Scientist: The target is D-aminoacyl-tRNA deacylase from Bacillota: MRALIQRTFKSRLSVDGQLISEIPSGLTIFLGIEKGDTDEQADYFARKVSKLRVFRDENDKMNLDIKQAGGEILLVSQFSLAGTLGKGTGNRPDFGHAELPDRARYLYERVTEKIREEGIVVKNGVFGAHMFIEQEQDGPLSFVFEC

The starting minibinder is: GAEAEAEARKKDLDKFRELLAKNGYVFTSKEMLGFTTLESFQRFDKKGKLIVIQLLIDPKFRFNIIIHRFRN

Here is the predicted structure of the unmutated complex.
């Protein structure tokens, strides 16, 4: 799986002009689920994100993780990359690969759950929706994580 | 069907890019994250503050819009 991670002072997520989720200081994470991603990769991702030392301490050094900084996570599904790689079964919604959307949703929800188990507030977007995100960048700091 | 939907999304995306240009946004970068394209655009508002827009675009031309503001 692959993620774009952005450190923010505030982030707001809307769908069709309606506010869905909002976080204060923390991380906005755009998570892409790829074909072949596993439960173990989701769990690994959640642990690594919870321990990323990207928040500044009193000496202006990036020594704090999100829990130490009191931050929250806005976890956003990336439009399904995996939706093009497999075949669905039965009468599932379109895009030709209904099983992949269900698997991607499962792993996205698993990552959410595992981050929450680390004691971090996680807020979500709407899986598969066209999302509008407005945020105030902290830094900026933006980077890619792969596993 | 699916090809017509993807083509319509591509046209909507092109219209949005044109709208960004008309509103003074300048393309700054394109990055690839596996099968996802990240396009970045920027402008300065009337107060001189930087505004960055990023489009996260999948292979079927669905896209998310991210507006970044900065305290400075």
């Amino acid at each position: 799986m692959r993620a774009l991670i952005q450190r923010t002072f505030k982030s707001r997520l809307s769908v069709d002009g309606q506010l869905i989720s909002e976080i204060p200081s923390g991380l906005t994470i755009f998570l892409g689920i790829e074909k072949g991603d596993t439960d173990e990769q989701a769990d690994y991702f959640a642990r690594k994100v919870s321990k990323l030392r990207v928040f500044r301490d009193e000496n202006d050094k990036m020594n704090l993780d999100i829990k130490q900084a009191g931050g929250e996570i806005l976890l956003v599904s990336q439009f399904s990359l995996a939706g093009t790689l497999g075949k669905g079964t039965g009468n599932r919604p379109d895009f030709g690969h209904a099983e992949l959307p269900d698997r991607a949703r499962y792993l996205y929800e698993r990552v959410t759950e595992k981050i929450r188990e680390e004691g971090i507030v996680v807020k979500n977007g709407v899986f598969g929706a066209h999302m509008f995100i407005e945020q105030e960048q902290d830094g900026p700091l933006s980077f890619v994580f792969e596993c | 069907g699916a090809e017509a939907e993807a083509e319509a999304r591509k046209k909507d995306l092109d219209k949005f890019r044109e709208l960004l240009a008309k509103n003074g946004y300048v393309f700054t970068s394109k990055e690839m994250l596996g099968f996802t394209t990240l396009e970045s655009f920027q402008r300065f508002d009337k107060k001189g503050k930087l505004i960055v827009i990023q489009l996260l675009i999948d292979p079927k031309f669905r896209f998310n819009i991210i507006i970044h503001r900065f305290r400075n």

All structures and binding outcomes here are predicted by a model, not measured.

What does F63->W + I67->L do to the binder?

Colleague: It is favored by the calculation and becomes the parent. Both mutations sit in the binder's fourth strand, which pairs with a target strand. W63 keeps the backbone hydrogen bond to target H130 and adds side-chain contact, plausibly through its larger ring. L67, like the isoleucine, lies against target F132 and E134.

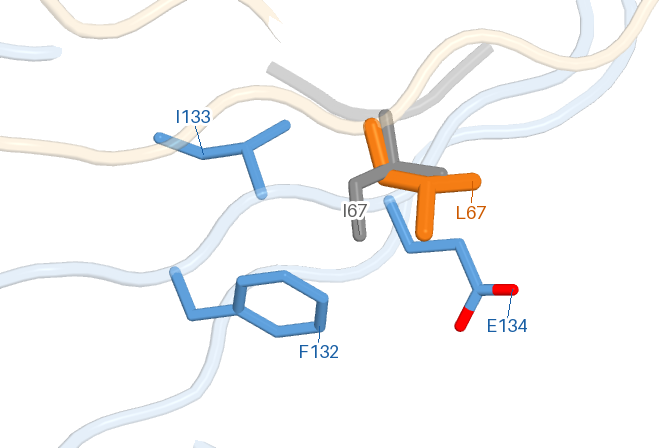
I67->L beside target F132, I133 and E134, with the old side chain gray, the new one orange and target residues blue. These views use one predicted model apiece and draw its polar contacts as dashes; some don't hold up in repeat predictions, and the text doesn't count them.

Scientist: What about L33->H + I66->M?

Colleague: Predicted binding is about the same, so the parent stays. In the first strand, H33 keeps target V144 but loses L4. In the fourth, M66 keeps target F30 but loses I133 and Q135. Those lost contacts seem dispensable here.

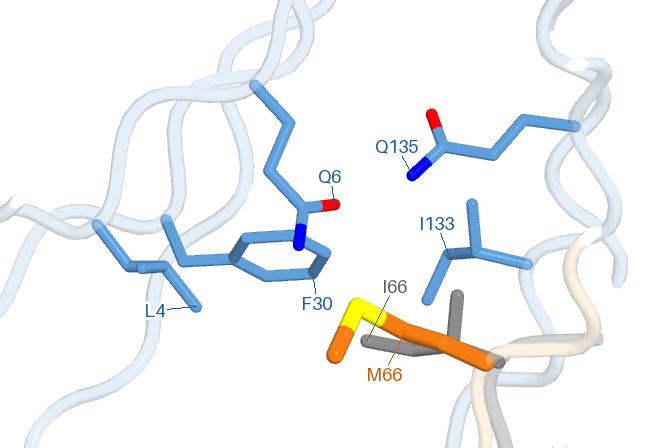
I66->M with target L4, Q6, F30, I133 and Q135.

Scientist: And P59->Y + H68->N?

Colleague: This candidate is a far better predicted binder and is the new parent. Loop residue 59 shifts from target F95 to A82. N68 preserves the histidine's hydrogen bonds to target Q135 and Q137, with less packing against Q135. A compact amide may suit those glutamines, but neither mutation can be credited alone.

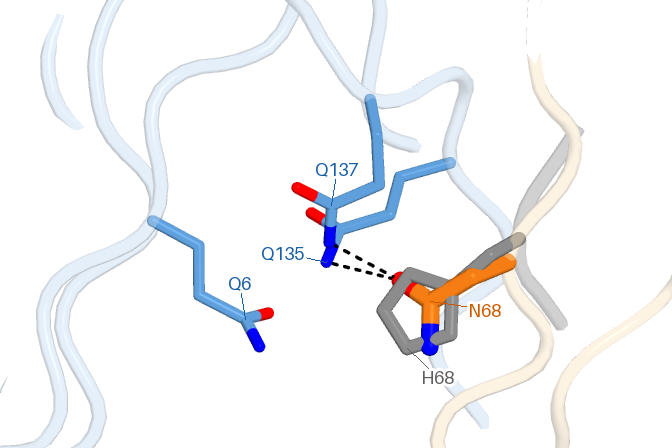
H68->N with target Q6, Q135 and Q137.

Scientist: How does Y59->I + I66->L fare?

Colleague: It is computed to be unfavorable. I59 leaves target A82 for P93 and F95, while L66 holds F30 but loses I133 and Q135. Binder Q54 also loses its hydrogen bond to target Q6. Since M66 shed the same contacts harmlessly, I suspect the loop change.

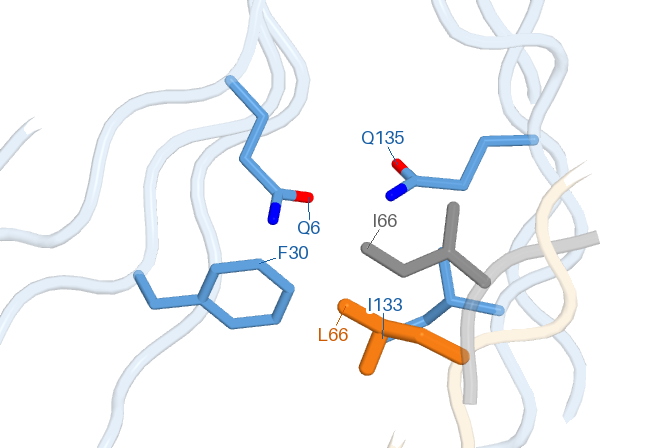
I66->L with target Q6, F30, I133 and Q135.

Scientist: What happens with L33->W + I65->F?

Colleague: The calculation strongly disfavors it. W33 reaches target L4 as well as V144. F65 retains the backbone pairing and contact with target F132, but loses H130. Either ring could be too bulky for its place.

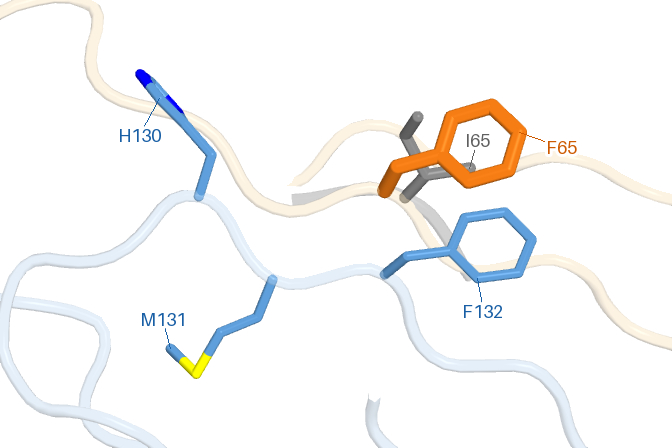
I65->F with target H130, M131 and F132.

Scientist: And D58->S + R71->A?

Colleague: The prediction hardly moves, and the parent remains. In the third strand, S58 replaces packing against target F79 with hydrogen bonds to Q78 and the F79 backbone. Near the binder's end, A71 still touches target F9 but loses the salt bridge to E136. The gain and loss may cancel, or both may be minor.

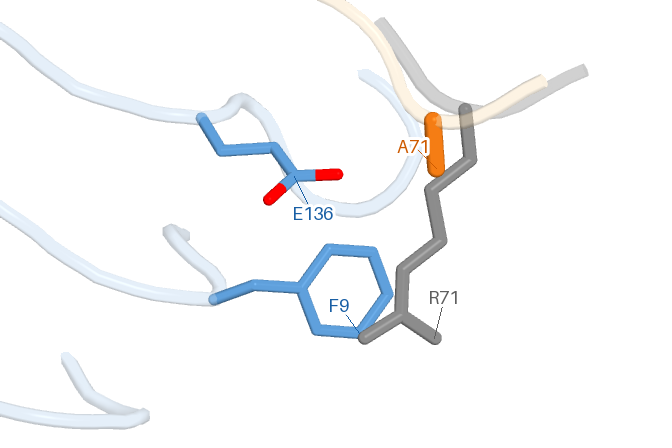
R71->A with target F9 and E136, the old binder overlaid on the new pose.

Scientist: What about W63->A + R71->E?

Colleague: That is a much poorer predicted binder. A63 keeps only its backbone bond to target H130, and binder I65 loses contact with that histidine too. E71 gives up target F9 and places an acid beside E136, where there was a salt bridge. Lost ring packing and charge repulsion are both plausible causes.

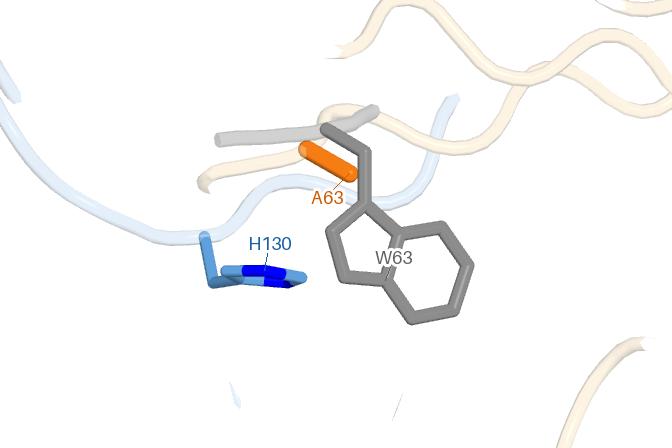
W63->A with target H130.

Scientist: How about L33->A + R69->Q?

Colleague: It is disfavored by the calculation. A33 loses target V144 and only grazes R2, probably because it is too short. Q69, in the fourth strand, keeps its backbone bonds to target Q135 and Q137, but being neutral cannot form the salt bridge to E134.

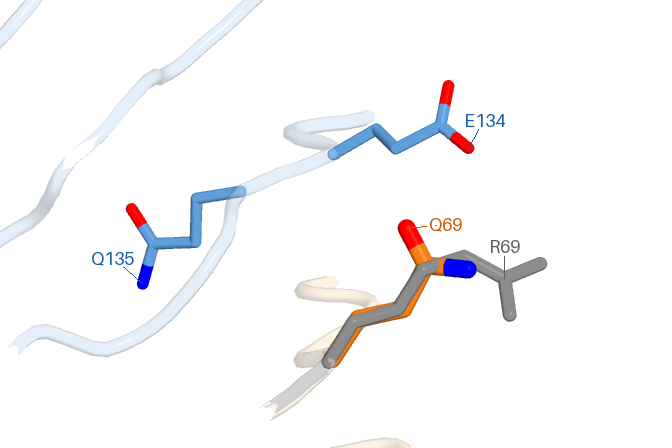
R69->Q with target E134 and Q135, the old binder overlaid on the new pose.

Scientist: And Q54->Y + R69->Y?

Colleague: The pair is computed to be very unfavorable. In the third strand, Y54 loses the hydrogen bond to target Q6 and scarcely meets it. Y69 trades the salt bridge for a hydrogen bond and packing with target E134. Binder T36 and L38 also lose target F79 and L4, so the rings may disturb the wider fit.

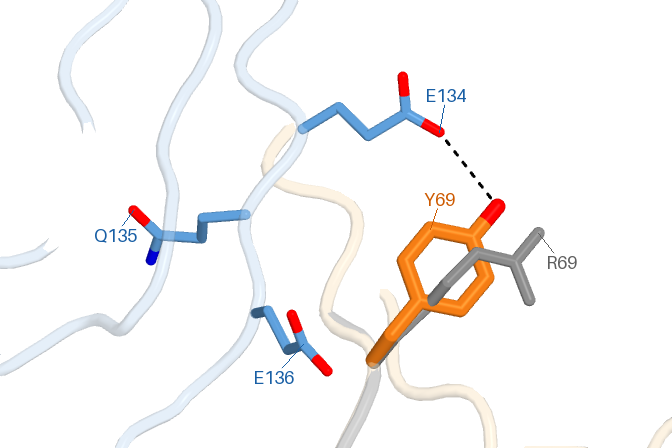
R69->Y with target E134, Q135 and E136, the old binder overlaid on the new pose.

Scientist: What does A2->S + R62->N do?

Colleague: It is essentially neutral in the calculation, so the parent stands. Position 2, in the first helix, has no lasting target contact either way. N62 loses the arginine's hydrogen bond to target S80, which apparently matters little.

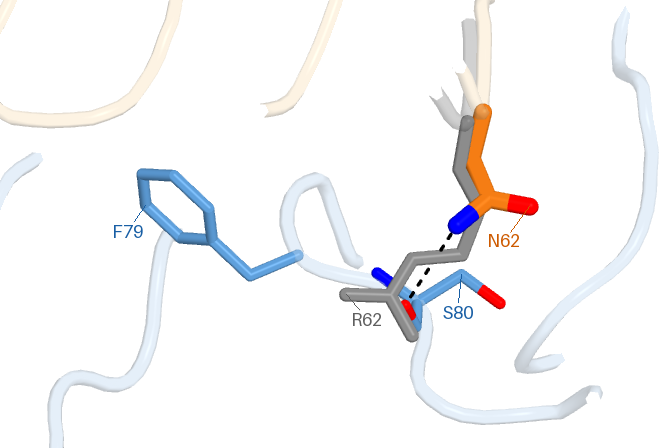
R62->N with target F79 and S80.

Scientist: How does F35->P + N68->S fare?

Colleague: It is computed to be favorable and becomes the parent. In a loop, P35 rests against target E34, which the phenylalanine only brushed. S68 keeps the hydrogen bonds to target Q135 and Q137. Binder Y59 gains target L81, although R69 loses its salt bridge to E134. Proline may steady the loop, but its effect isn't separated from serine's.

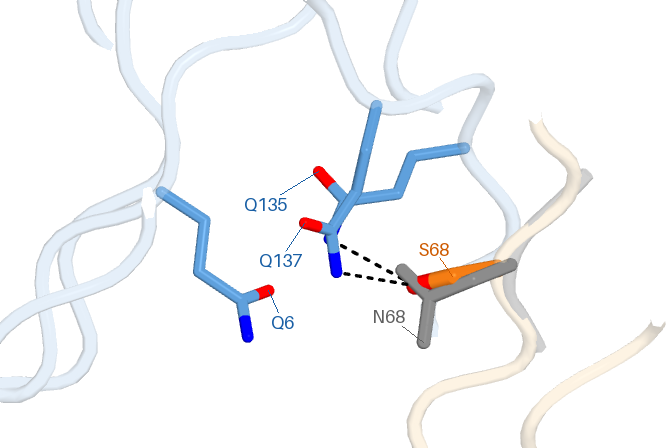
N68->S with target Q6, Q135 and Q137.

Scientist: And L38->F + R69->D?

Colleague: This is a far poorer predicted binder. F38, in the second strand, touches target L4 just as leucine does. D69 keeps the backbone pairing but brings negative charge close to target E136. Repulsion is a likely cause, though the added bulk at 38 could contribute.

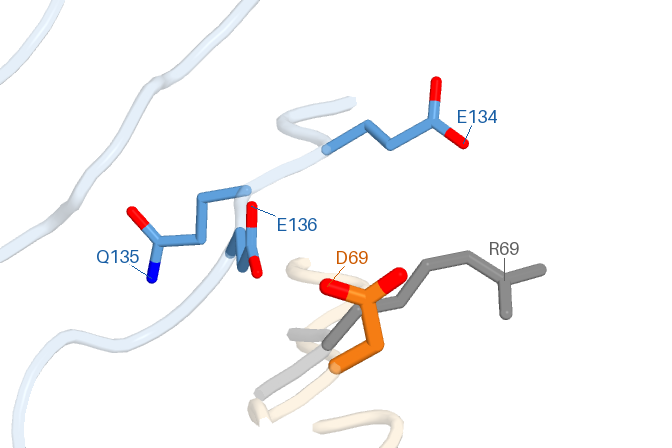
R69->D with target E134, Q135 and E136.

Scientist: What about L33->W + S68->F?

Colleague: It is heavily disfavored by the calculation. W33 again adds target L4. F68 lies against target Q6, Q135 and Q137, but its ring cannot make serine's hydrogen bonds, a likely cost among glutamines. Binder R69 regains its salt bridge, while Y59 loses target L81. Both W33 candidates fare badly, so tryptophan is suspect too.

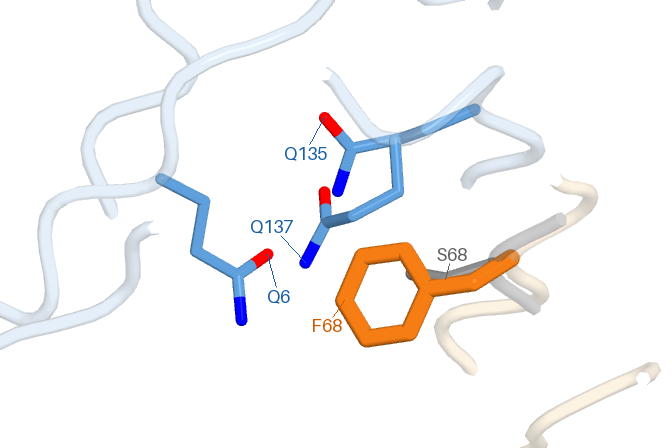
S68->F with target Q6, Q135 and Q137.

Scientist: What happens with L67->K + R69->K?

Colleague: Predicted binding is roughly unchanged, and the parent is kept. Both lysines preserve the backbone pairing. K67 still lies along target F132, presumably using its hydrocarbon stem, and adds a salt bridge to E134. That bridge brings no evident net gain.

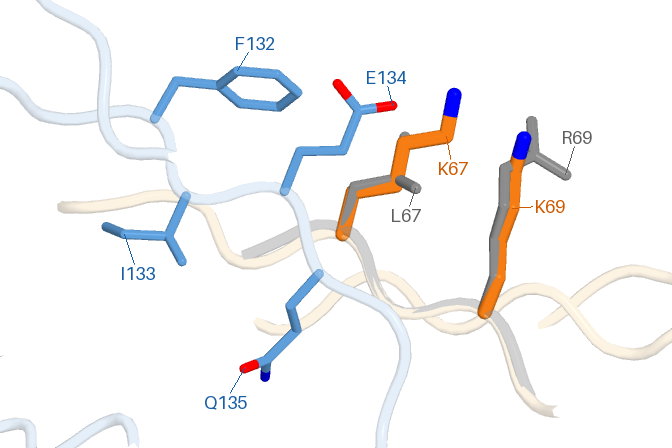
L67->K + R69->K with target F132, I133, E134 and Q135.

Scientist: And I66->T + S68->N?

Colleague: The calculation disfavors it by a wide margin. T66 still touches target F30, and N68 keeps the same hydrogen-bond partners, but binder T36 and Y59 lose target Q78 and L81. Since N68 served well in an earlier parent, I suspect the smaller, more polar threonine is a poor match for F30.

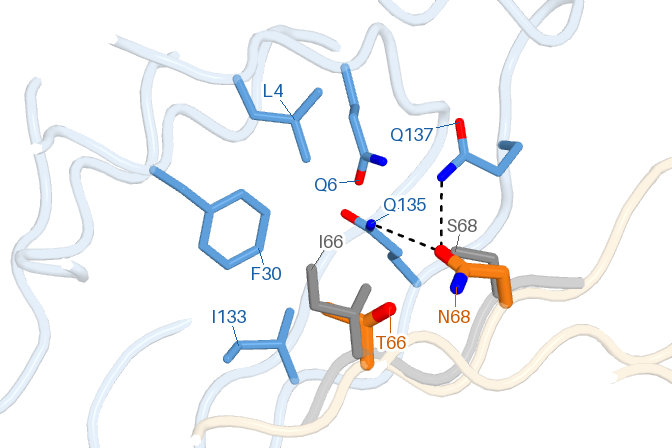
I66->T + S68->N with target L4, Q6, F30, I133, Q135 and Q137.

Scientist: How about L56->T + W63->N?

Colleague: It is computed to be highly unfavorable. In the parent, third-strand L56 contacts target F30 and Q78, and W63 lies against H130. Smaller polar residues might weaken both patches, but the model cannot place this binder reliably, so its contacts can't explain the result.

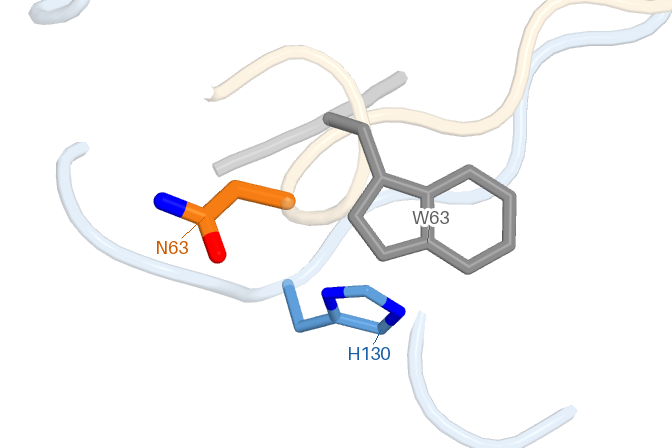
W63->N with target H130.

Scientist: Which design comes out best overall?

Colleague: The parent carrying F35->P + P59->Y + F63->W + I67->L + H68->S. It is a far better predicted binder than the start, with a confidently modelled interface: GAEAEAEARKKDLDKFRELLAKNGYVFTSKEMLGPTTLESFQRFDKKGKLIVIQLLIDYKFRWNIILSRFRN

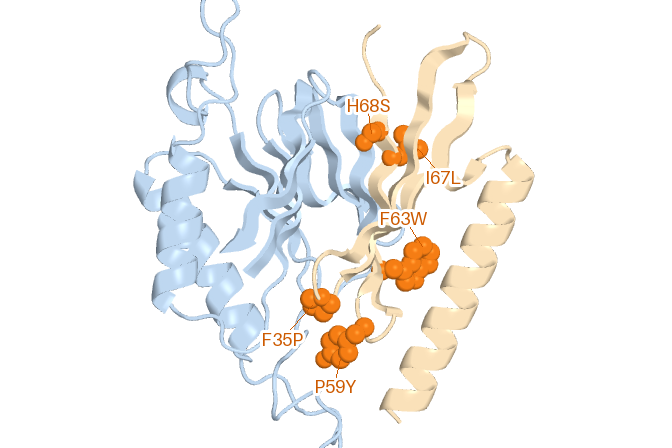
The final complex, with the target pale blue, the binder pale orange and side chains that differ from the start as orange spheres.

Scientist: So what does this target want from a binder?

Colleague: The predictions favor a binder strand, residues 63 to 69, whose backbone pairs with the target from H130 to Q137. Mutations came in pairs, so side-chain preferences are inferences. They point to a large aromatic at 63 against H130, isoleucine at 65 against F132, and sizeable hydrophobic residues at 56 and 66 against F30. Position 67 takes leucine or lysine, and 68 suits a small hydrogen-bonding residue facing Q135 and Q137.

Around that strand, they favor tyrosine at 59 by target L81 and A82, proline at 35 by E34, glutamine at 54 by Q6, and a medium-sized residue at 33 by V144. Arginine or lysine suits 69, although no single salt bridge looks essential.

They argue against acids at 69 or 71 near target E136, against shrinking 33, 56, 63 or 66, and against tryptophan at 33 or phenylalanine or tyrosine where tried at 38, 54, 65, 68 and 69.